Student: The target is a DUF7793 domain-containing protein from Flavobacteriaceae, possibly just one domain of it. Its site is mostly helical, mixing hydrophobic side chains with arginines.

Target sequence: MNFLETNFAVMQLRENILFFRYKQIPQFDLSVAKQLVADRLRLQREQAYPVLCDMRQYNQPDLEARRYLAVQGSVLIRAVAYVIPPDTRNHVIYFFIRVDQPVGNANIFTHEQEALRYLKKYV

Starting minibinder: SGGYMTLEEKIEFVEDLLKAIAEGDDEEIDRLLMYYYQVNAEAKANPEAERTELDEEFSEFVYSFGVLFYKEYDPEKMRELAEEMLEKLRRLQ

Computed backbone of the complex, before any changes:
Amino acid sequence: MNFLETNFAVMQLRENILFFRYKQIPQFDLSVAKQLVADRLRLQREQAYPVLCDMRQYNQPDLEARRYLAVQGSVLIRAVAYVIPPDTRNHVIYFFIRVDQPVGNANIFTHEQEALRYLKKYV
Amino acid sequence: SGGYMTLEEKIEFVEDLLKAIAEGDDEEIDRLLMYYYQVNAEAKANPEAERTELDEEFSEFVYSFGVLFYKEYDPEKMRELAEEMLEKLRRLQ
């Protein structure tokens, strides 16, 4: 299985890159955070991949969800390229990178093509 | 104003953290940390904002504090780290 869509995200494994896109999640609580991590790990078959993370519809999880993601959210992520809206400079993205999903090989992009170029170094 | 926190703003921020720790107010700690990252993100986006060595050290402090708060759940170390930073900031006044 190389494709998974839920109410919370679309995930696709192709060309040794995991494409992950957040959907709009009105109640982004602990149960949602656990489901997202579990689904990603199942799709990855317990192997590490570079991840393209589309955050253009991302909304902030509640405190307990963020505490869970801070411990479990970066498991088996080799590198991550975050794709964000062009004009966002808000704290949600920086907080996610530093705290909710602290991945050492991470960068932020406003264009998917640049994000893919960055990630190819880690395939 | 779109700049990094001033010395006075840093002091107030750490004082607010210490008060929230003492009260066990995890939601307030979370709000304060999120507020810091909002201010820092806006300052990084501002080409006229000057980032000092103190701003770098404060950023490292907030990151370390966040690890203690979100991952390790260690309020005693949170208080110790915040008290050390507050003492340093007050010496710069």
């Amino acid at each position: 299985m190389n494709f998974l869509e839920t109410n919370f995200a679309v995930m696709q494994l192709r060309e040794n890159i995991l494409f992950f896109r957040y959907k709009q999640i009105p109640q982004f609580d602990l149960s949602v955070a656990k489901q997202l991590v579990a689904d990603r790990l199942r799709l990855q078959r317990e192997q590490a991949y570079p991840v393209l993370c589309d955050m253009r519809q991302y909304n902030q999880p509640d405190l307990e969800a963020r505490r869970y993601l801070a411990v479990q959210g970066s498991v088996l992520i080799r590198a991550v390229a975050y794709v964000i809206p062009p004009d966002t400079r808000n704290h949600v993205i920086y907080f996610f990178i530093r705290v909710d999903q602290p991945v050492g090989n991470a960068n932020i992009f406003t264009h998917e093509q640049e994000a893919l170029r960055y990630l190819k170094k880690y395939v | 104003s779109g700049g990094y926190m001033t010395l006075e703003e840093k002091i107030e921020f750490v004082e607010d953290l210490l008060k929230a720790i003492a009260e066990g107010d995890d939601e307030e700690i979370d709000r304060l940390l999120m507020y810091y990252y909002q201010v820092n993100a806006e300052a990084k986006a501002n080409p006229e904002a000057e980032r000092t060595e103190l701003d770098e050290e404060f950023s490292e402090f907030v990151y370390s504090f966040g690890v203690l708060f979100y991952k390790e759940y260690d309020p005693e170390k949170m208080r110790e780290l915040a008290e050390e930073m507050l003492e340093k900031l007050r010496r710069l006044q």

Tutor: All the structures and binding effects we discuss come from computation, not measurement.

Student: The first candidate is E27L/Y63E. Binder E27 grazes target L63, and binder Y63 rests against target R98. What happens?

Tutor: Predicted affinity falls sharply, and no reliable pose emerges. Losing the tyrosine's packing may contribute, but the two mutations cannot be separated.

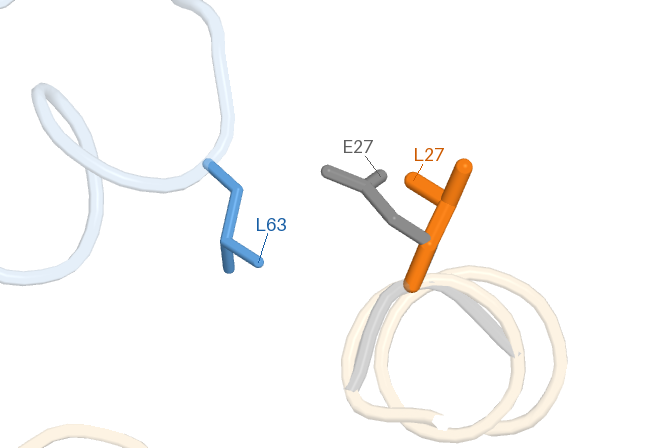
E27L overlaid on the earlier pose near target L63, with the old side chain gray, the new one orange and the target blue. Dashes in these pictures mark polar contacts in a single prediction; only those that persist from model to model count as bonds in the text.

Student: What about Y73H, in a binder loop lying against target R67?

Tutor: It scores level with the start, which remains the working design. Histidine also meets R67, so either ring seems to serve.

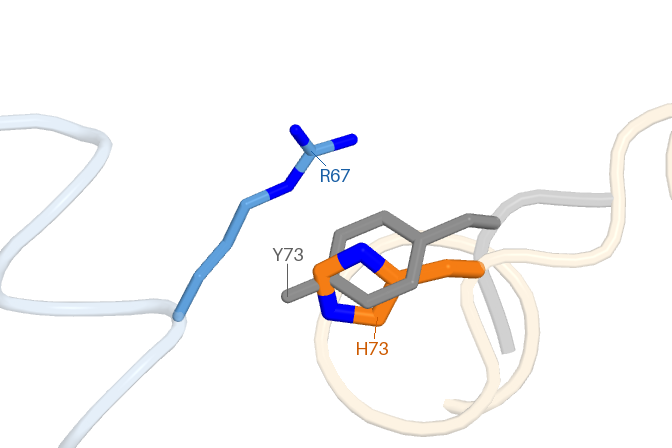
Y73H beside target R67.

Student: In binder helix 2, D30 touches target L63 and forms a salt bridge with target R66. How does D30P fare?

Tutor: The calculation strongly disfavors it and cannot place the binder with confidence. Proline removes the charge and probably distorts the helix too.

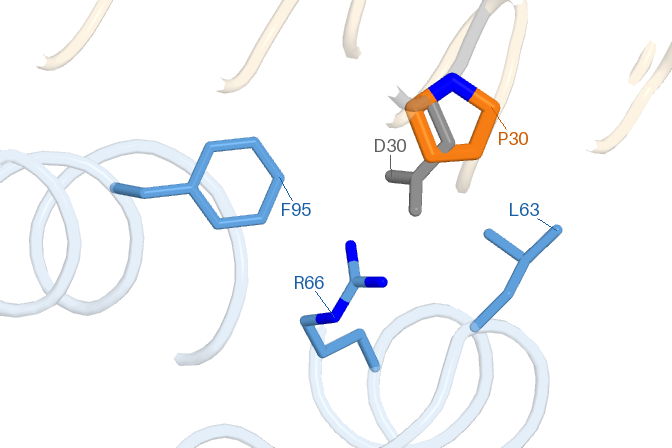
D30P overlaid on the earlier pose, with target L63, R66 and F95.

Student: And Q38N/K71R? Binder Q38 contacts target H91, while binder K71 lies against target A70 and V71.

Tutor: Predicted binding hardly moves, so neither is kept. N38 only brushes target N90, while R71 contacts A70 and hydrogen-bonds to its backbone. A loss and a gain may cancel.

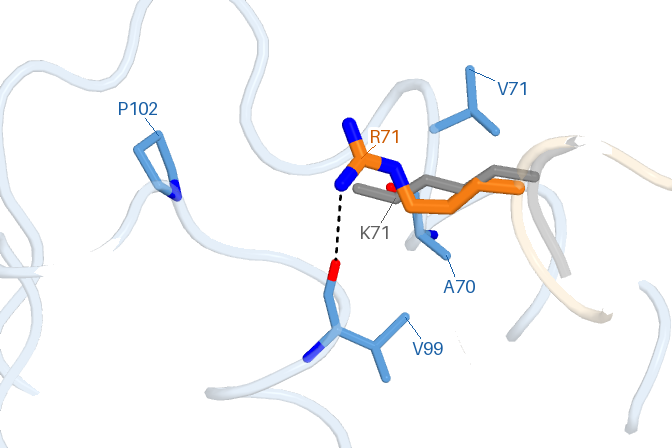
K71R with target A70, V71, V99 and P102.

Student: Next is M34D/F69L. Binder M34 touches target F95. Binder F69, in helix 3, sits against target L63 and R67, with a backbone hydrogen bond to R67.

Tutor: It underperforms badly in silico, with no dependable pose. Either a charge beside F95 or the missing ring could be responsible.

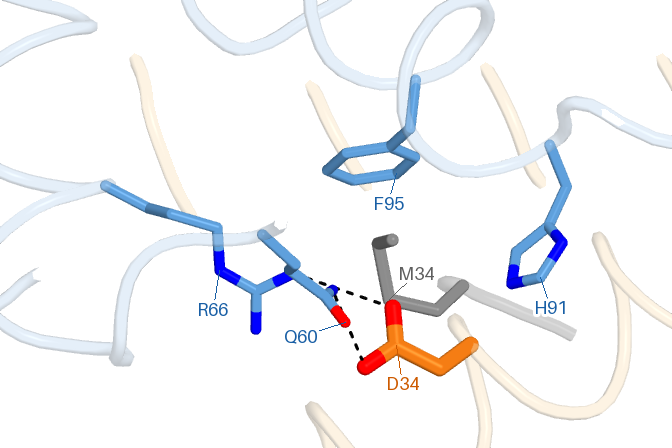
M34D with target Q60, R66, H91 and F95.

Student: D30R/F69L pairs that same replacement with reversal of the charge facing target R66. What then?

Tutor: This scores far below the working design, and its placement is uncertain. Repulsion between arginines is plausible, but F69L confounds that reading.

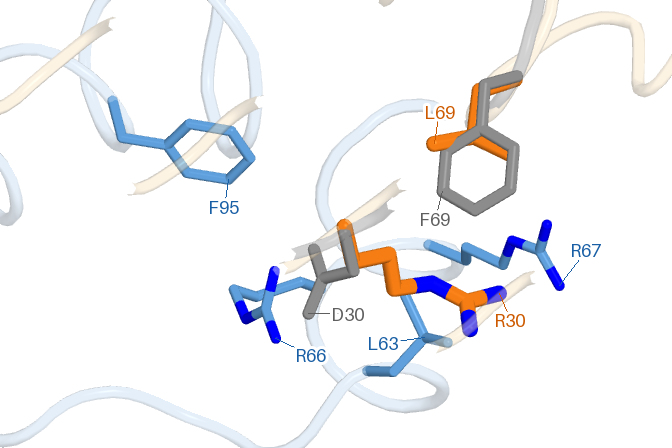
D30R/F69L overlaid on the earlier pose, with target L63, R66, R67 and F95.

Student: What does F69L do alone, against target L63 and R67?

Tutor: It is predicted to diminish binding greatly, again without a settled pose, so it could account for both preceding results. Leucine is hydrophobic too, which suggests that the ring's size or flat shape matters.

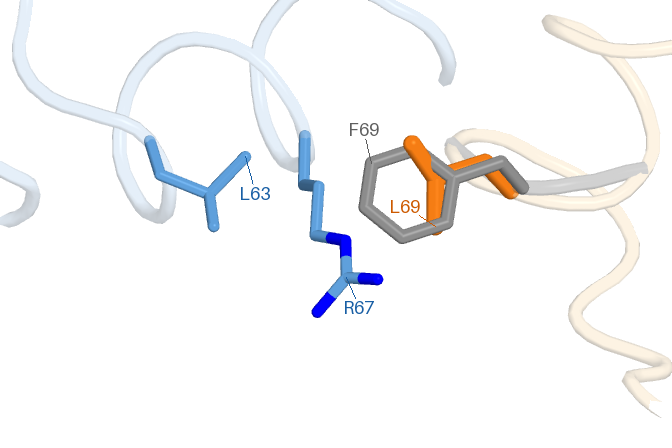
F69L overlaid on the earlier pose, with target L63 and R67.

Student: How about A41F/K71L? Binder A41 skims target R89, N90 and H91, and K71 meets target A70 and V71.

Tutor: Predicted affinity drops steeply, leaving no trustworthy pose. Phenylalanine may crowd its neighbors, or lysine's reach and charge may be missed.

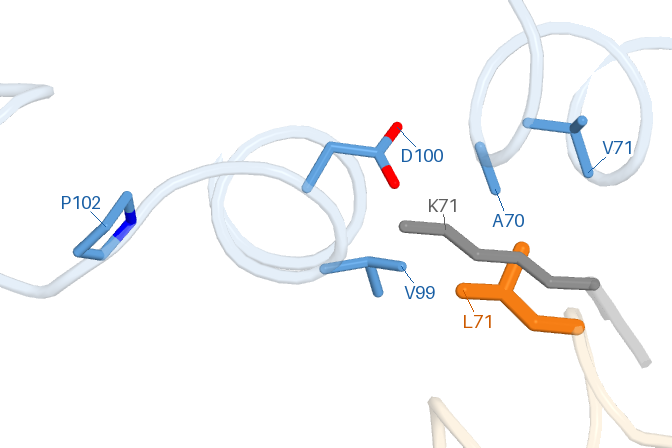
K71L with target A70, V71, V99, D100 and P102.

Student: Binder D26 forms a salt bridge with target R67. What comes of D26E?

Tutor: It scores below the working design, and the pose is unresolved. Since the charge is unchanged, the extra carbon probably spoils the bridge's geometry.

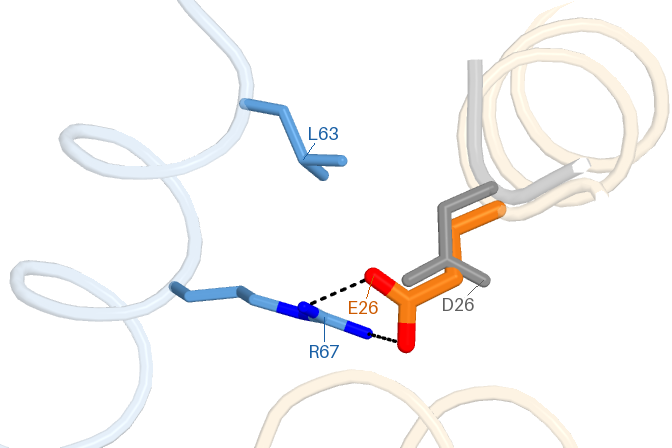
D26E with target L63 and R67.

Student: And S59D, where the serine in binder helix 3 only just reaches target R98?

Tutor: The calculation favors it, and it becomes the working design. D59 makes a salt bridge with R98, so turning a marginal contact into a charge pair likely explains the gain.

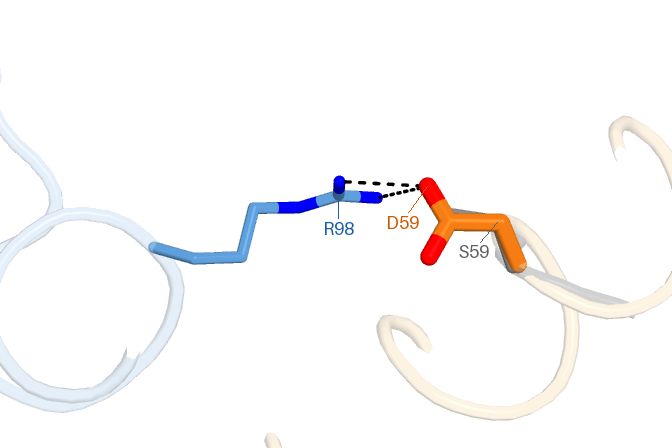
S59D beside target R98.

Student: Binder Y70 now nestles against target L63, F95 and V99. What does Y70H do?

Tutor: It is heavily disfavored by the calculation, with no credible pose. A smaller, more polar ring presumably covers this hydrophobic patch poorly.

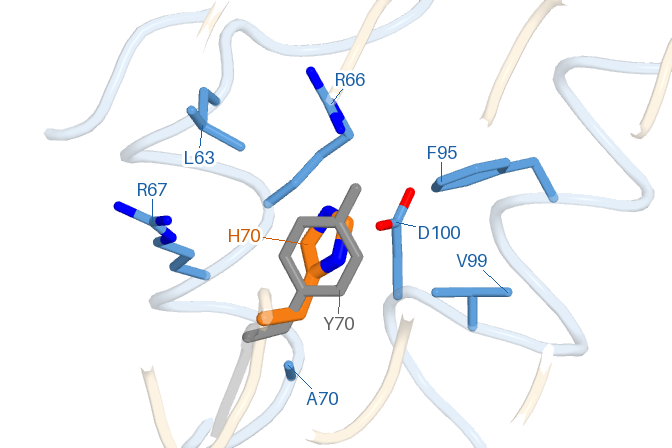
Y70H among target residues including L63, F95 and V99.

Student: Next comes L33I/M34Q. Binder L33 grazes target F95, and M34 now contacts target Q60 and F95.

Tutor: Predicted affinity rises, and both join S59D in the working design. I33 packs against F95, while Q34 hydrogen-bonds to Q60 and touches target V92. Binder K44 also no longer sits near the like charge of target R98. Any of these could help.

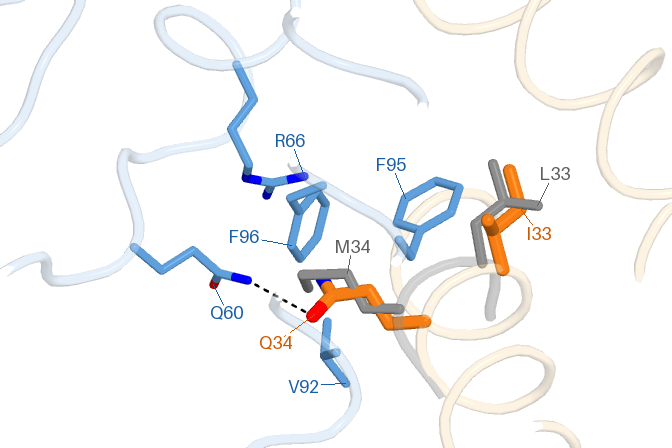
L33I/M34Q with target Q60, R66, V92, F95 and F96.

Student: What of Y63D/F65M? Binder Y63 lies on target R98 and V99, while binder F65 has no consistent target contact.

Tutor: The prediction is essentially unchanged, so the working design stays. D63 forms a salt bridge with R98, and M65 remains unengaged. Binder Q34 gains target F95 and binder Y37 gains R98 and V99, but binder A41 loses target H91. These exchanges may balance.

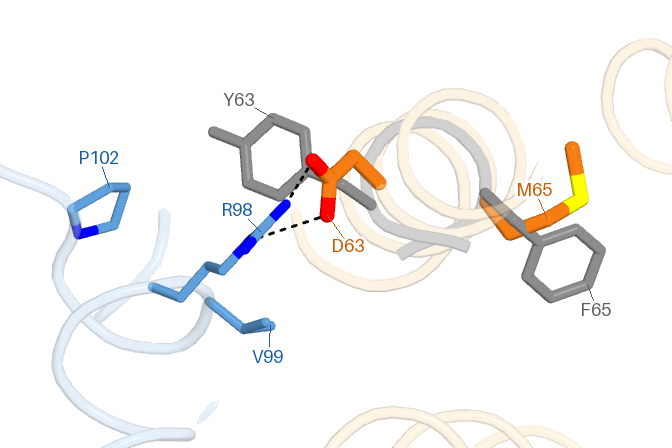
Y63D/F65M with target R98, V99 and P102.

Student: Y70H comes up again on this newer design, with the tyrosine still against target L63, F95 and V99. How does it fare here?

Tutor: It scores far below the working design. H70 retains only V99, and binder Y63 loses that residue, although Q34 picks up F95. This supports the idea that histidine cannot span the patch.

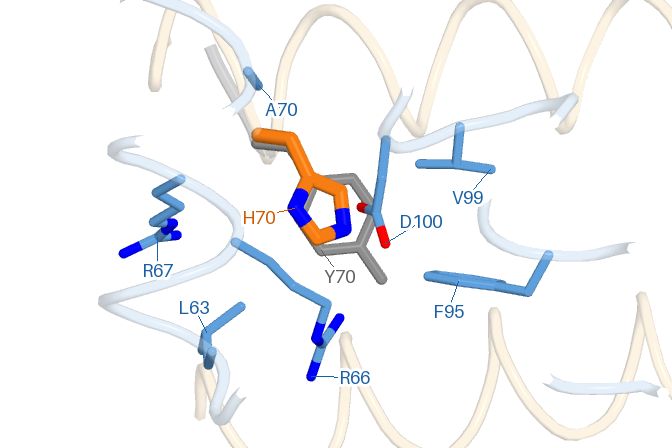
Y70H with nearby target residues including L63, F95 and V99.

Student: And D26Q/Y70M, changing both that tyrosine and the aspartate paired with target R67?

Tutor: The candidate underperforms in silico. Q26 offers R67 a hydrogen bond in place of the salt bridge. M70 touches target L63, R66 and R67 but leaves F95 and V99, and binder Y63 loses V99 too. The lost charge or the lost aromatic coverage could be the cost.

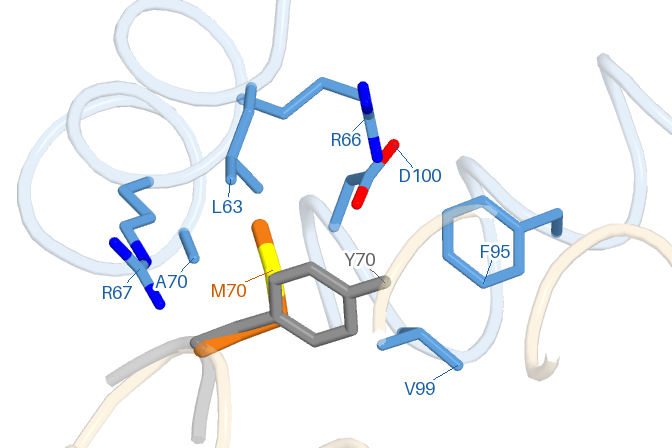
Y70M among target residues including L63, R66, R67, F95 and V99.

Student: D26T/K71Q alters the partner of target R67 and the lysine on target A70 and V71. What is the result?

Tutor: Predicted affinity falls a long way, and no clear pose remains. The missing salt bridge is a reasonable suspect, though K71Q may contribute.

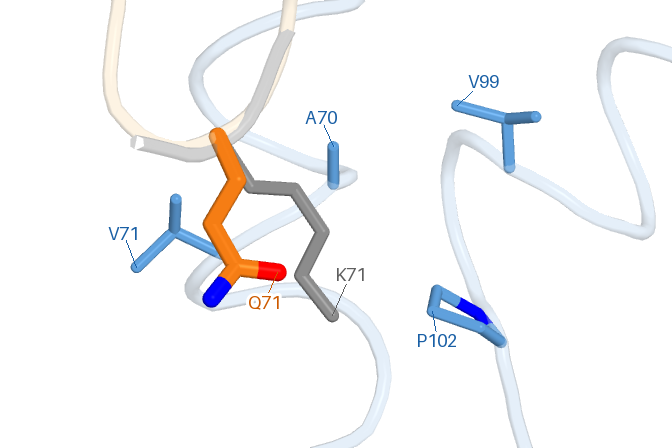
K71Q overlaid on the earlier pose, with target A70, V71, V99 and P102.

Student: What about D26E/D30N, at the aspartates bridging to target R67 and R66, respectively?

Tutor: The pair is predicted to diminish binding severely, with placement in doubt. D26E alone is disfavored on an earlier design, and neutralizing D30 may add to that.

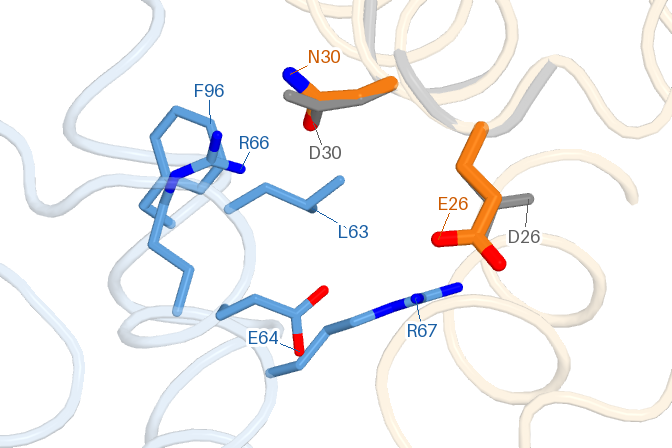
D26E/D30N overlaid on the earlier pose, with target L63, E64, R66, R67 and F96.

Student: Then Q34H/Y63L. Binder Q34 hydrogen-bonds to target Q60 and touches V92, while binder Y63 contacts target R98 and V99.

Tutor: This outperforms the working design in silico and replaces it. H34 lies against target V92 and F96, and binder L63 against target F95 and R98. Binder E27, Y37 and Y70 gain contacts with target L63, V92 and R66, respectively, although D30 loses its salt bridge. Better hydrophobic packing may outweigh the lost polar contacts, but neither mutation can be credited alone.

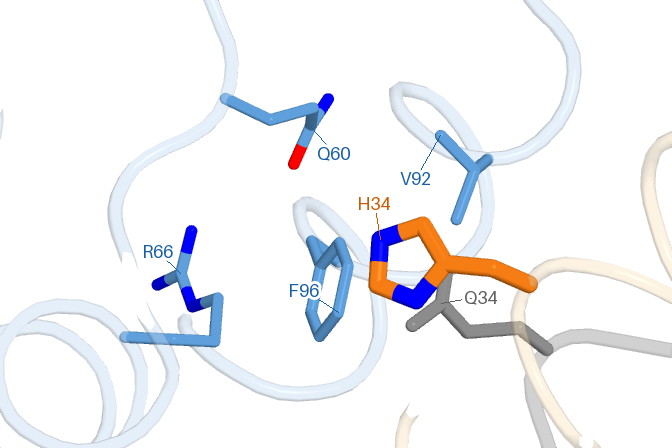
Q34H with target Q60, R66, V92 and F96.

Student: And F69Q, at the binder ring resting on target L63 and R67?

Tutor: The calculation disfavors it strongly and yields no firm pose. Glutamine, like leucine, could still make a backbone hydrogen bond, so the ring is probably what both lack.

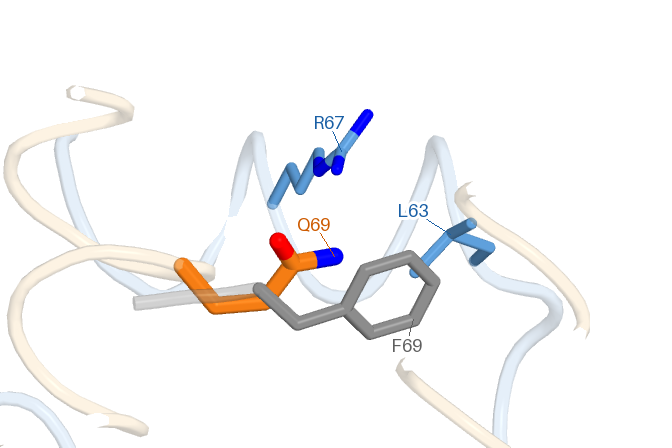
F69Q overlaid on the earlier pose, with target L63 and R67.

Student: Which design comes out best overall?

Tutor: The one carrying L33I/M34H/S59D/Y63L relative to the start. It scores far above the starting design, and its interface is confidently predicted.

Final sequence: SGGYMTLEEKIEFVEDLLKAIAEGDDEEIDRLIHYYYQVNAEAKANPEAERTELDEEFDEFVLSFGVLFYKEYDPEKMRELAEEMLEKLRRLQ

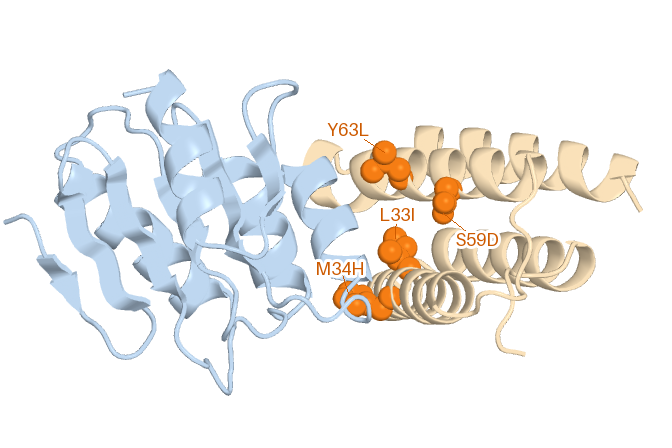
The final complex, with the target pale blue, the binder pale orange and side chains that differ from the start as orange spheres.

Student: So what does this target want from a binder?

Tutor: The predictions favor two aromatic anchors on binder helix 3: F69 against target L63 and R67, and Y70 across the patch around target L63 and F95. They also favor a short acidic side chain, D26, facing target R67.

Around target V92, F95 and F96, they favor packing from binder I33, H34 and L63, though each arrives with a second mutation. An aspartate at binder position 59, near target R98, is favored as well. Its salt bridge, like that of D30, is not among the final contacts, so neither bridge looks indispensable. Binder position 73 accepts histidine, and position 71 seems to suit a long, positive side chain, judging only from paired mutations.

The predictions argue against leucine or glutamine in place of F69, histidine in place of Y70, and proline at position 30 in helix 2. They also discourage lengthening D26 and, less certainly, removing its charge.